# Side-chain changes at the interface of a Bro12 minibinder

The target is Bro12 from Ascovirus.

Target sequence: MLHGLKLKMYSSLFSVTPLESDGEAYNFECWCIVTSKGDLFLKTSEFLTQSGYRRPGVLMNFVPGDWAYTWEHLTETYHNISIDEATIVRPRWKKTTKFVNELGFHFLMGRSNRVVARRFSTYVYTKVLPAVKARAEHIVKKNCTRDSYAVLFCVRFP

Starting binder sequence: MSAASRYILEQLPLILDYHRKHKGLKDAALIVLNYLLFAAEIVGDKELARQIREAIREIKESQ

This is the structural model for those sequences.
């Protein structure tokens, strides 16, 4: 059941023609949390919107539980998620707001609409993820003397 | 090595360690690896793509 059906669905999602790159830009916010344990969590809604799915919440049901998190779960786990000084404004999200860790992110991108996901994936892997990782590393270095922390930050494009 | 290639390369230990610990989720690991392979091909890093293809083969043959 899980093997055959999911594989056929994935194959269908990957049957689209490749997109040609022509310098398209995305107006995009990437909200992340980096922790002292080295975890990186990404808010899914902005990425799922770009994926072209009509019902992106349904796609989250396929993410393995070890890779999917809620805002409530993260705030309960880390008690006090501070905000990166460059981000300025703390958002007001519902408890059910969805996040994934990095593996969950790759899983989601691999299950999204192939046409939209291919063009968006070029942007994500060449621009978004390198910038996110660089900011996360800066935050980790800045907090290297702390035993435990979680820091919320946002990287905006353009 | 580009920042994009470095990022993709750093994801491999994470998914391979996960697979080692959670063998019942072979399909999830393969989805992630196939997507990382796609990303490596997008950025044009042929050696990275080769490493990912090898990892995919090893997982498929682990049963």
């Amino acid at each position: 059941m899980l093997h055959g059906l999911k594989l056929k669905m994935y194959s269908s999602l990957f049957s689209v023609t490749p997109l040609e790159s022509d310098g398209e830009a995305y107006n995009f916010e990437c909200w992340c949390i980096v922790t002292s344990k080295g975890d990186l969590f990404l808010k899914t809604s902005e990425f799922l919107t770009q994926s072209g799915y009509r019902r992106p919440g349904v796609l989250m049901n396929f993410v393995p539980g070890d890779w999917a998190y809620t805002w409530e779960h993260l705030t309960e786990t880390y008690h006090n998620i501070s905000i990166d000084e460059a981000t300025i404004v703390r958002p007001r999200w519902k408890k059910t707001t969805k996040f994934v860790n990095e593996l969950g992110f790759h899983f989601l991108m691999g299950r999204s609409n192939r046409v939209v996901a291919r063009r968006f994936s070029t942007y994500v892997y060449t621009k978004v993820l390198p910038a996110v990782k660089a900011r996360a590393e800066h935050i980790v270095k800045k907090n290297c003397t702390r035993d435990s922390y979680a820091v919320l930050f946002c990287v905006r494009f353009p | 090595m580009s920042a994009a290639s470095r990022y993709i390369l750093e994801q491999l230990p994470l998914i391979l360690d996960y697979h080692r610990k959670h063998k019942g989720l072979k399909d999830a690991a393969l989805i992630v690896l196939n997507y990382l392979l796609f990303a490596a091909e997008i950025v044009g890093d042929k050696e990275l793509a080769r490493q990912i293809r090898e990892a995919i083969r090893e997982i498929k043959e682990s049963q």

Every structure and every effect on binding described here is computed from a model of the complex, and none is measured.

## The second helix and its neighbours

The first variant combines His22→Asn and Ile31→Thr in the binder and ranks about level with the starting design, which remains the parent, the best design so far. Loop residue 22 only grazes target Asp66 in either form. In the second helix, Ile31 lies against target Phe107, Gly110 and Arg111. The smaller threonine loses Gly110 but keeps the others, which may be why it is tolerated.

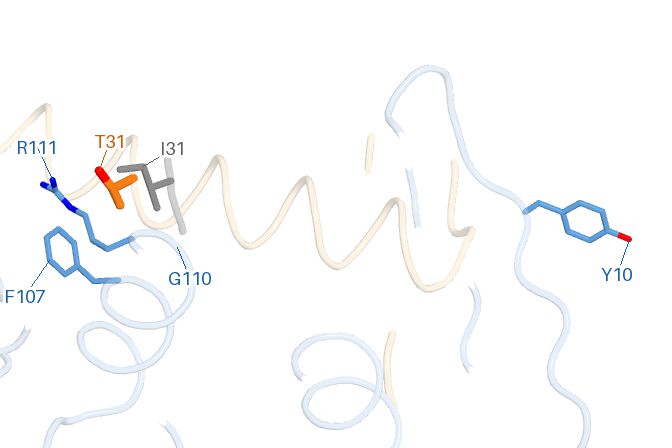
Ile31→Thr beside target Phe107, Gly110 and Arg111, with the old side chain in gray, the new one in orange and the target in blue. Each close-up shows one of several predicted models, with close polar atoms joined by dashes; the text follows the consensus of the predictions, so the two can differ.

Tyr35→Asp leaves predicted affinity about the same, and the parent stays. Tyr35 covers target His106, Met109, Gly110 and Tyr125 and hydrogen bonds to Ser121. Aspartate reaches the same patch but bonds to His106 and Tyr125 instead. These new bonds may offset losses in the binder's first helix, where Tyr7 and Ile8 leave target Tyr125 and Gln11 gives up its bond to target His106.

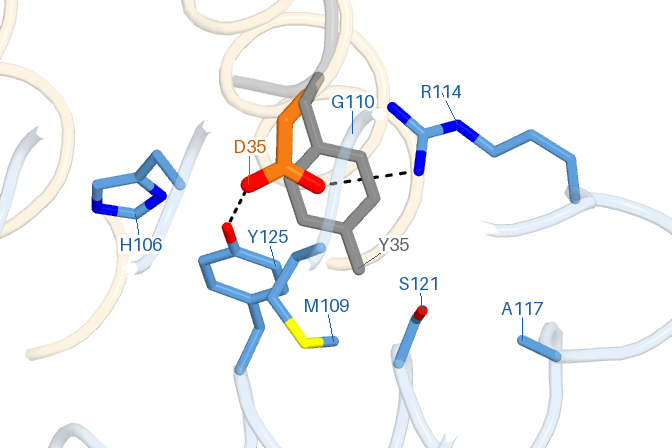
Tyr35→Asp among target His106, Met109, Gly110, Ser121 and Tyr125.

With Ala29→Lys and Tyr35→Ala together, the design ranks far lower. In the parent, Ala29 has no stable partner on the target, while Tyr35 spans the patch around target His106. Alanine cannot reach as far, but the model finds no reliable placement for this variant, so its contacts cannot explain the result.

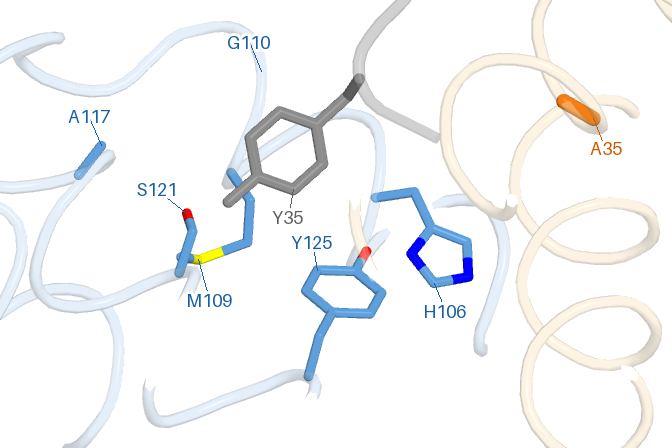
Tyr35→Ala, with the variant laid onto the parent's pose, near target His106, Ser121 and Tyr125.

Phe38→Asp makes the modelled interaction weaker. The phenyl ring rests against target Arg118, whereas aspartate hardly reaches it and forms no salt bridge, despite its opposite charge. A broad nonpolar surface appears more useful here than a short acid.

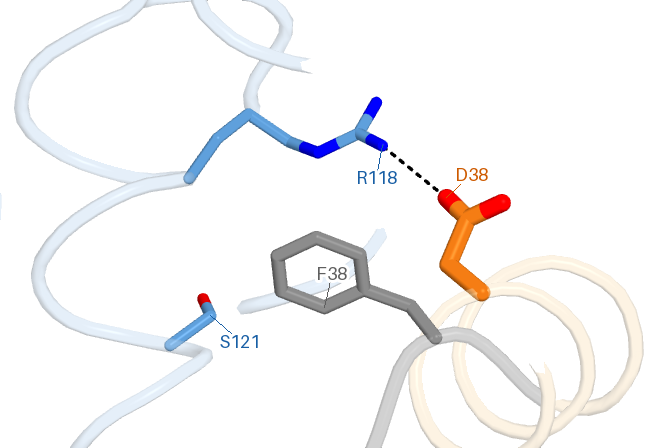
Phe38→Asp beside target Arg118 and Ser121.

## The polar side chains of the first helix

The pair Tyr7→Leu and Asp27→Tyr is expected to reduce affinity greatly. Tyr7 hydrogen bonds to target Glu102 and His106, and its ring meets His106, Tyr125, Leu129 and Lys133. Leucine, which has no hydroxyl, touches only target Leu129, Pro130 and Lys133. The new Tyr27 reaches target Lys6, where aspartate had no partner, and binder Glu10 gains a salt bridge to target Lys133. The lost tyrosine bonds are a plausible cause, although neither change is tested alone.

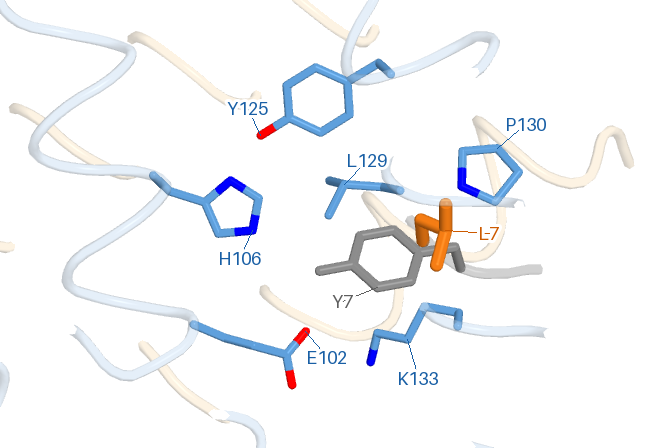
Tyr7→Leu among target Glu102, His106, Leu129, Pro130 and Lys133.

When Tyr18→Leu accompanies Phe38→Tyr, the modelled interaction becomes much weaker. Tyr18 hydrogen bonds to target Asp66 and lies against Trp67 and Leu103, of which leucine retains only Trp67. Tyr38 leaves target Arg118 and merely brushes Leu13 and Thr122. The binder also shifts, drawing its Ile15 and Val32 away from target Trp67, so the cost cannot be assigned to one site.

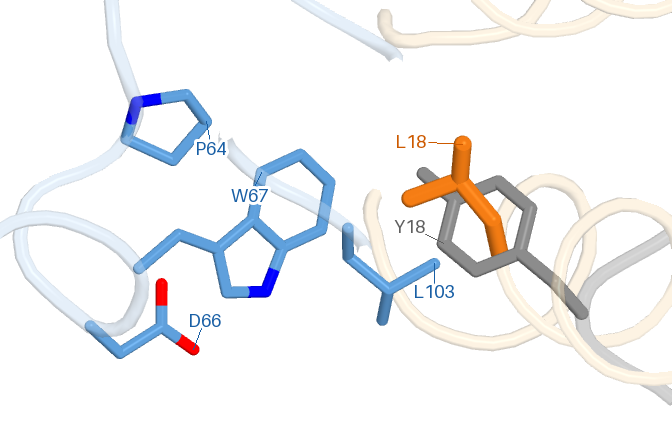
Tyr18→Leu near target Pro64, Asp66, Trp67 and Leu103.

A variant carrying Gln11→Ser and Ile42→Asn ranks far below the parent. Gln11 links target Glu102 and His106 through hydrogen bonds, but the shorter serine reaches only His106. Asn42 replaces isoleucine's nonpolar contact with target Thr122 by hydrogen bonds to Thr122, Tyr125 and the backbone of Leu19. Polar groups must shed water to form such bonds, so these may repay little of what is lost.

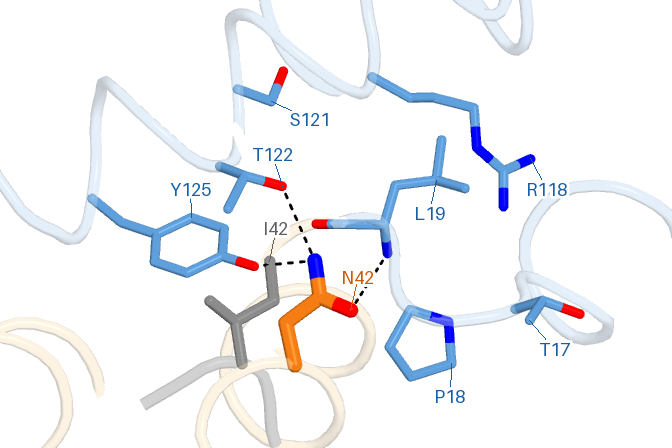
Ile42→Asn among target Pro18, Leu19, Thr122 and Tyr125.

Glu10→Ser is expected to enhance affinity, and this variant becomes the parent. Glu10 places its negative charge near target Glu137, while serine is neutral and makes no lasting target contact. The benefit probably comes from relieving repulsion.

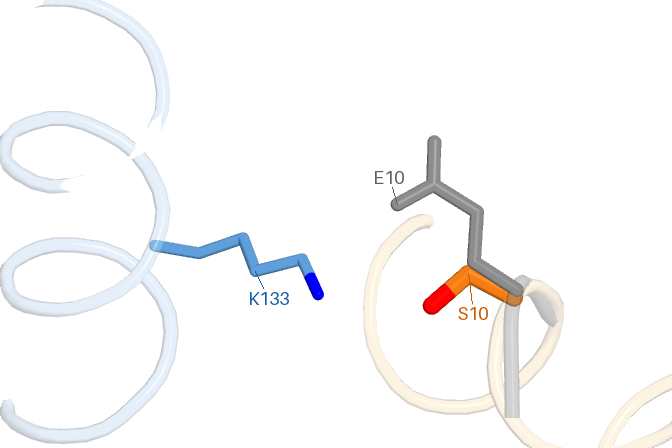
Glu10→Ser with target Lys133.

## The nonpolar face of the helix pair

Introducing Ala4→Tyr and Leu36→Tyr into the Ser10 parent lowers the ranking sharply. Ala4 sits at the fringe of target Tyr125, Thr126 and Pro130, and Leu36 lies against target His106. The larger rings might crowd this region, but the variant has no dependable predicted pose in which to check that idea.

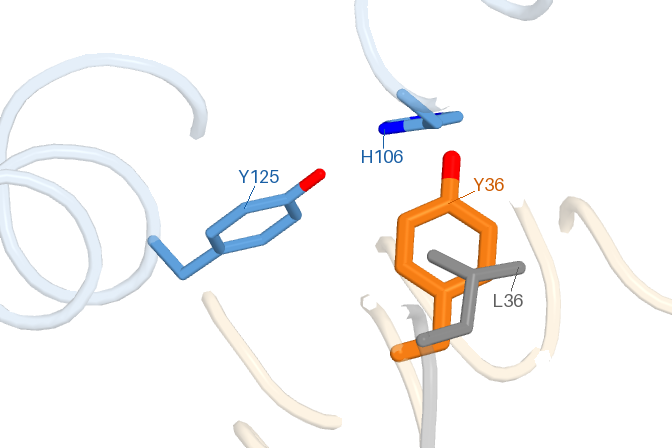
Leu36→Tyr, superimposed on the parent's pose, beside target His106 and Tyr125.

With Phe38→Asn, the design ranks lower. The ring's contact with target Arg118 disappears, and asparagine finds no steady replacement. Because both a neutral amide and an acid fall short here, loss of the ring is a likelier explanation than charge.

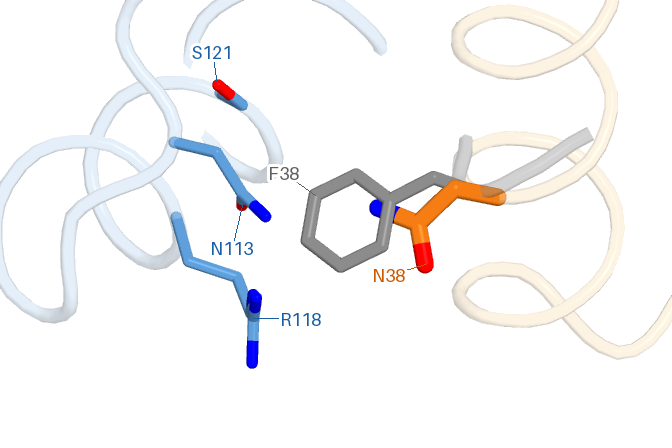
Phe38→Asn near target Asn113, Arg118 and Ser121.

Combining Tyr35→Asp with Phe38→Glu greatly weakens the modelled interaction. Asp35 stays against target Met109 and Gly110 and hydrogen bonds to Tyr125 in place of Ser121. Glu38 keeps contact with target Arg118 and adds a salt bridge to it. Asp35 alone was tolerated in the starting design, so suspicion falls on losing Phe38, or on placing acids a helical turn apart. A new salt bridge evidently does not guarantee a higher rank.

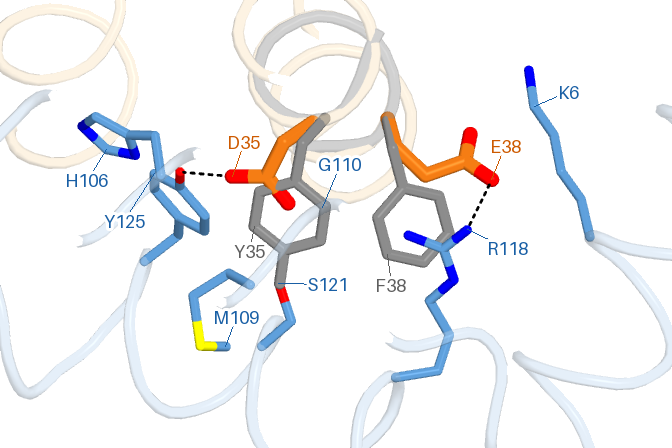
Tyr35→Asp and Phe38→Glu, with the parent laid onto the new pose, near target Met109, Gly110, Arg118 and Tyr125.

Gln11→Met together with Tyr35→Leu is predicted to reduce affinity substantially. Methionine still touches target Glu102 and His106 but lacks glutamine's hydrogen bonds to them. Leucine likewise keeps target Met109, Gly110 and Tyr125 and adds His106, while losing the bond to Ser121, and the binder moves on the target. As with Ser11, the result suggests that the Gln11 amide matters, though neither variant isolates it.

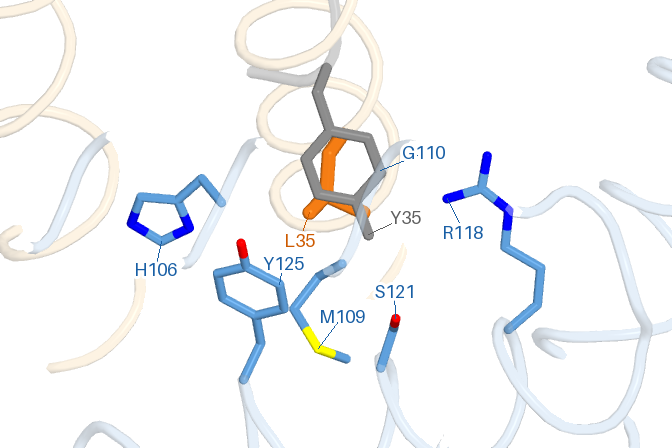
Tyr35→Leu among target His106, Met109, Gly110, Ser121 and Tyr125.

The variant with Ile15→Tyr and His22→Tyr ranks much lower. In the parent, Ile15 fits against the hydrophobic target residues Trp67 and Leu103, and His22 is barely within reach of target Asp66. Tyrosine may be too bulky for position 15, but this is conjecture, since the model cannot place the variant with confidence.

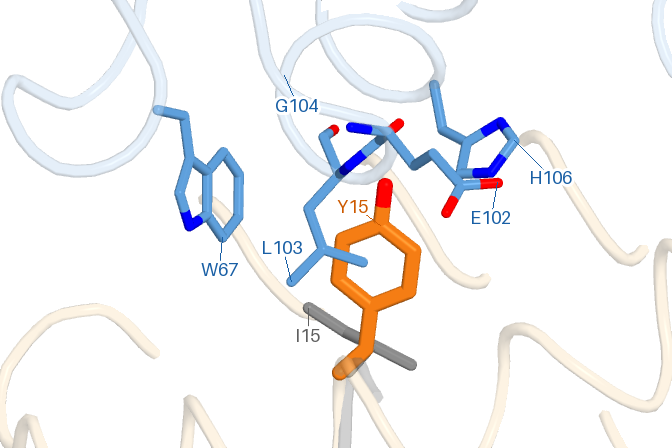
Ile15→Tyr, overlaid on the parent's pose, near target Trp67, Glu102, Leu103 and His106.

## The surface around target Tyr125 and His106

With Ala39→Gly and Ile59→Val, the modelled interaction gets stronger, and both changes are carried forward. Ala39 rests on target Tyr125, which glycine scarcely touches, and that tyrosine now hydrogen bonds to the backbone of binder Tyr35. Binder Tyr7 trades its packing against target Tyr125 for Glu102, and binder Tyr18 leaves target Leu103. Removing the methyl group may let Tyr125 approach the second helix. Residue 59, in the third helix, has no regular target contact in either form, but an indirect contribution cannot be excluded.

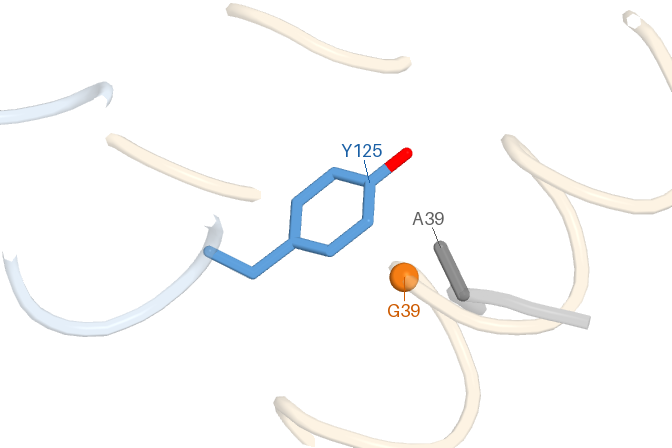
Ala39→Gly beside target Tyr125.

Ile8→Leu and Phe38→Trp together rank far below this parent. Leu8 keeps isoleucine's contact with target Tyr125. Phe38 here touches target Pro18, Arg118 and Ser121, whereas tryptophan meets only Arg118, and binder Tyr7 no longer packs against target Glu102. The indole may fit less well than a phenyl ring, although altered branching at position 8 could also be responsible.

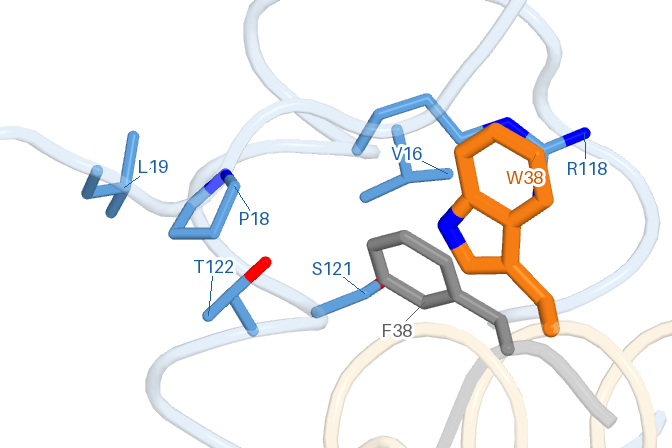
Phe38→Trp among target Pro18, Arg118, Ser121 and Thr122.

For Ala4→Arg with Leu36→Ser, the prediction is a large loss of affinity. Alanine only skims target Tyr125, while arginine extends to Thr126 and Pro130 and bonds to the Thr126 backbone. Ser36, however, gives up most of leucine's contact with target His106. Binder Tyr7 and Gln11 also lose their hydrogen bonds to that histidine, and binder Ile15 parts from target Trp67. Disruption at the centre seems to outweigh the added contact at the edge.

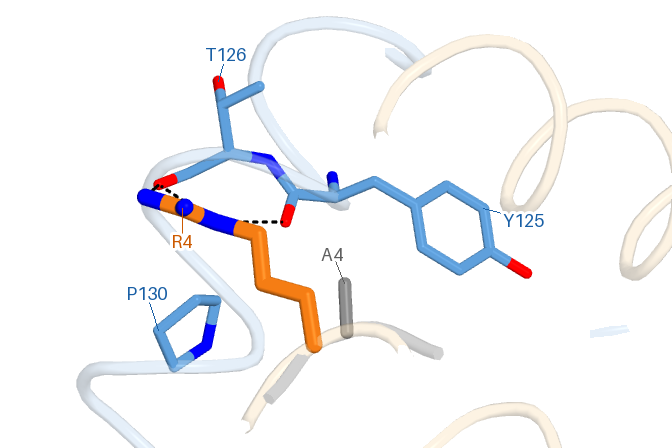
Ala4→Arg near target Tyr125, Thr126 and Pro130.

Applied to the current parent, Ala29→Lys and Tyr35→Ala rank higher, and both are retained. Lys29 brushes target Trp67, where alanine had no steady contact. Ala35 keeps only target His106, giving up Met109, Gly110 and the hydrogen bonds to Ser121 and Tyr125. The binder settles into a shifted pose in which its Tyr18 and Val32 gain target Leu103 and its Leu25 reaches target Pro64, although its Ile15 leaves target Trp67.

The same pair ranked far lower in the starting design, so its effect depends on some combination of Ser10, Gly39 and Val59. Perhaps small residues at both 35 and 39 allow the second helix to seat differently, though the share due to Lys29 is unresolved.

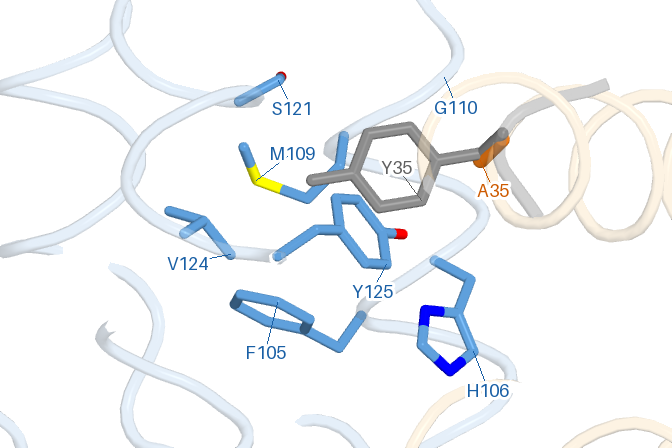
Tyr35→Ala among target His106, Met109, Gly110, Ser121 and Tyr125.

Ile42→Tyr leaves the modelled interaction essentially unchanged and is not adopted. Tyrosine preserves isoleucine's contact with target Thr122 and extends to Thr126. This edge of the interface appears to have room for a ring without rewarding it.

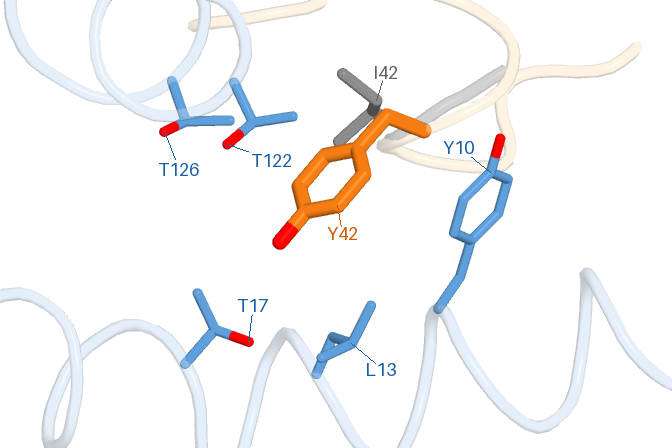
Ile42→Tyr, with the parent laid onto the new pose, beside target Thr122 and Thr126.

Tyr18→Phe paired with Leu36→Tyr is expected to reduce affinity. Phenylalanine still lies against target Trp67 and Leu103 but, lacking the hydroxyl, loses Asp66. Tyr36 touches target His106 as leucine did, while binder Gln11 loses both its bond and its packing there. Either loss could account for the decline.

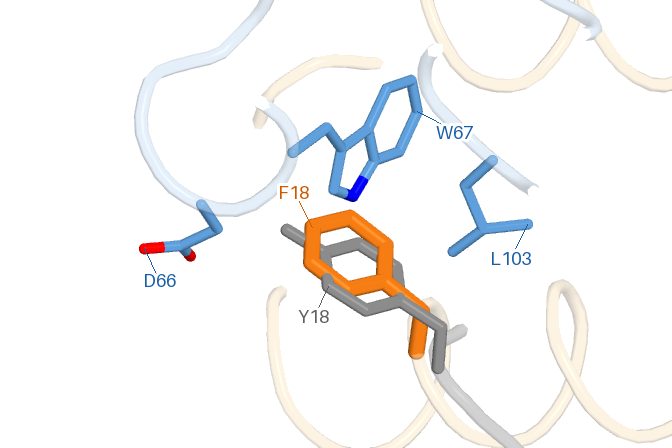
Tyr18→Phe beside target Asp66, Trp67 and Leu103.

## The interface as a whole

The best design carries Glu10→Ser, Ala29→Lys, Tyr35→Ala, Ala39→Gly and Ile59→Val. It ranks far above the starting design, and its interface is predicted with confidence.

Final binder sequence: MSAASRYILSQLPLILDYHRKHKGLKDAKLIVLNALLFGAEIVGDKELARQIREAIREVKESQ

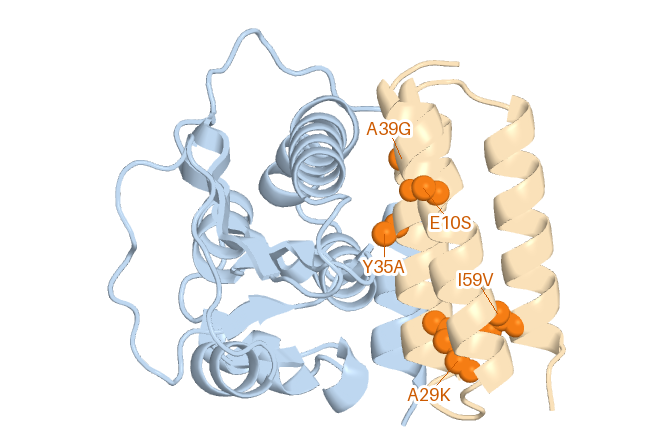
The final complex, with the target in pale blue, the binder in pale orange and the side chains that differ from the start as orange spheres.

The predictions favor a binder whose first helix supplies well-placed hydrogen bonds, from Tyr7 and Gln11 to target Glu102 and His106, and from Tyr18 to target Asp66. Every variant replacing one of these binder residues ranks lower, though always alongside another change. Nonpolar side chains fill the space between them. Binder Leu14, Ile15, Ala28, Ile31 and Val32 cover the target patch formed by Trp67, Leu103 and Phe107, and binder Leu36 rests against target His106.

Further along the second helix, the predictions favor phenylalanine at 38 and accept isoleucine or tyrosine at 42. Small residues suit 35 and 39 in the final combination, but Ala35 with Lys29 is favored only once the other retained changes are present. Neutral serine is preferred to glutamate at 10, near target Glu137. The modelling argues against short polar residues at 38 and, less certainly, against added bulk at 4, 15 and 36, or new contacts at the edge that come at the expense of the bonds around target His106.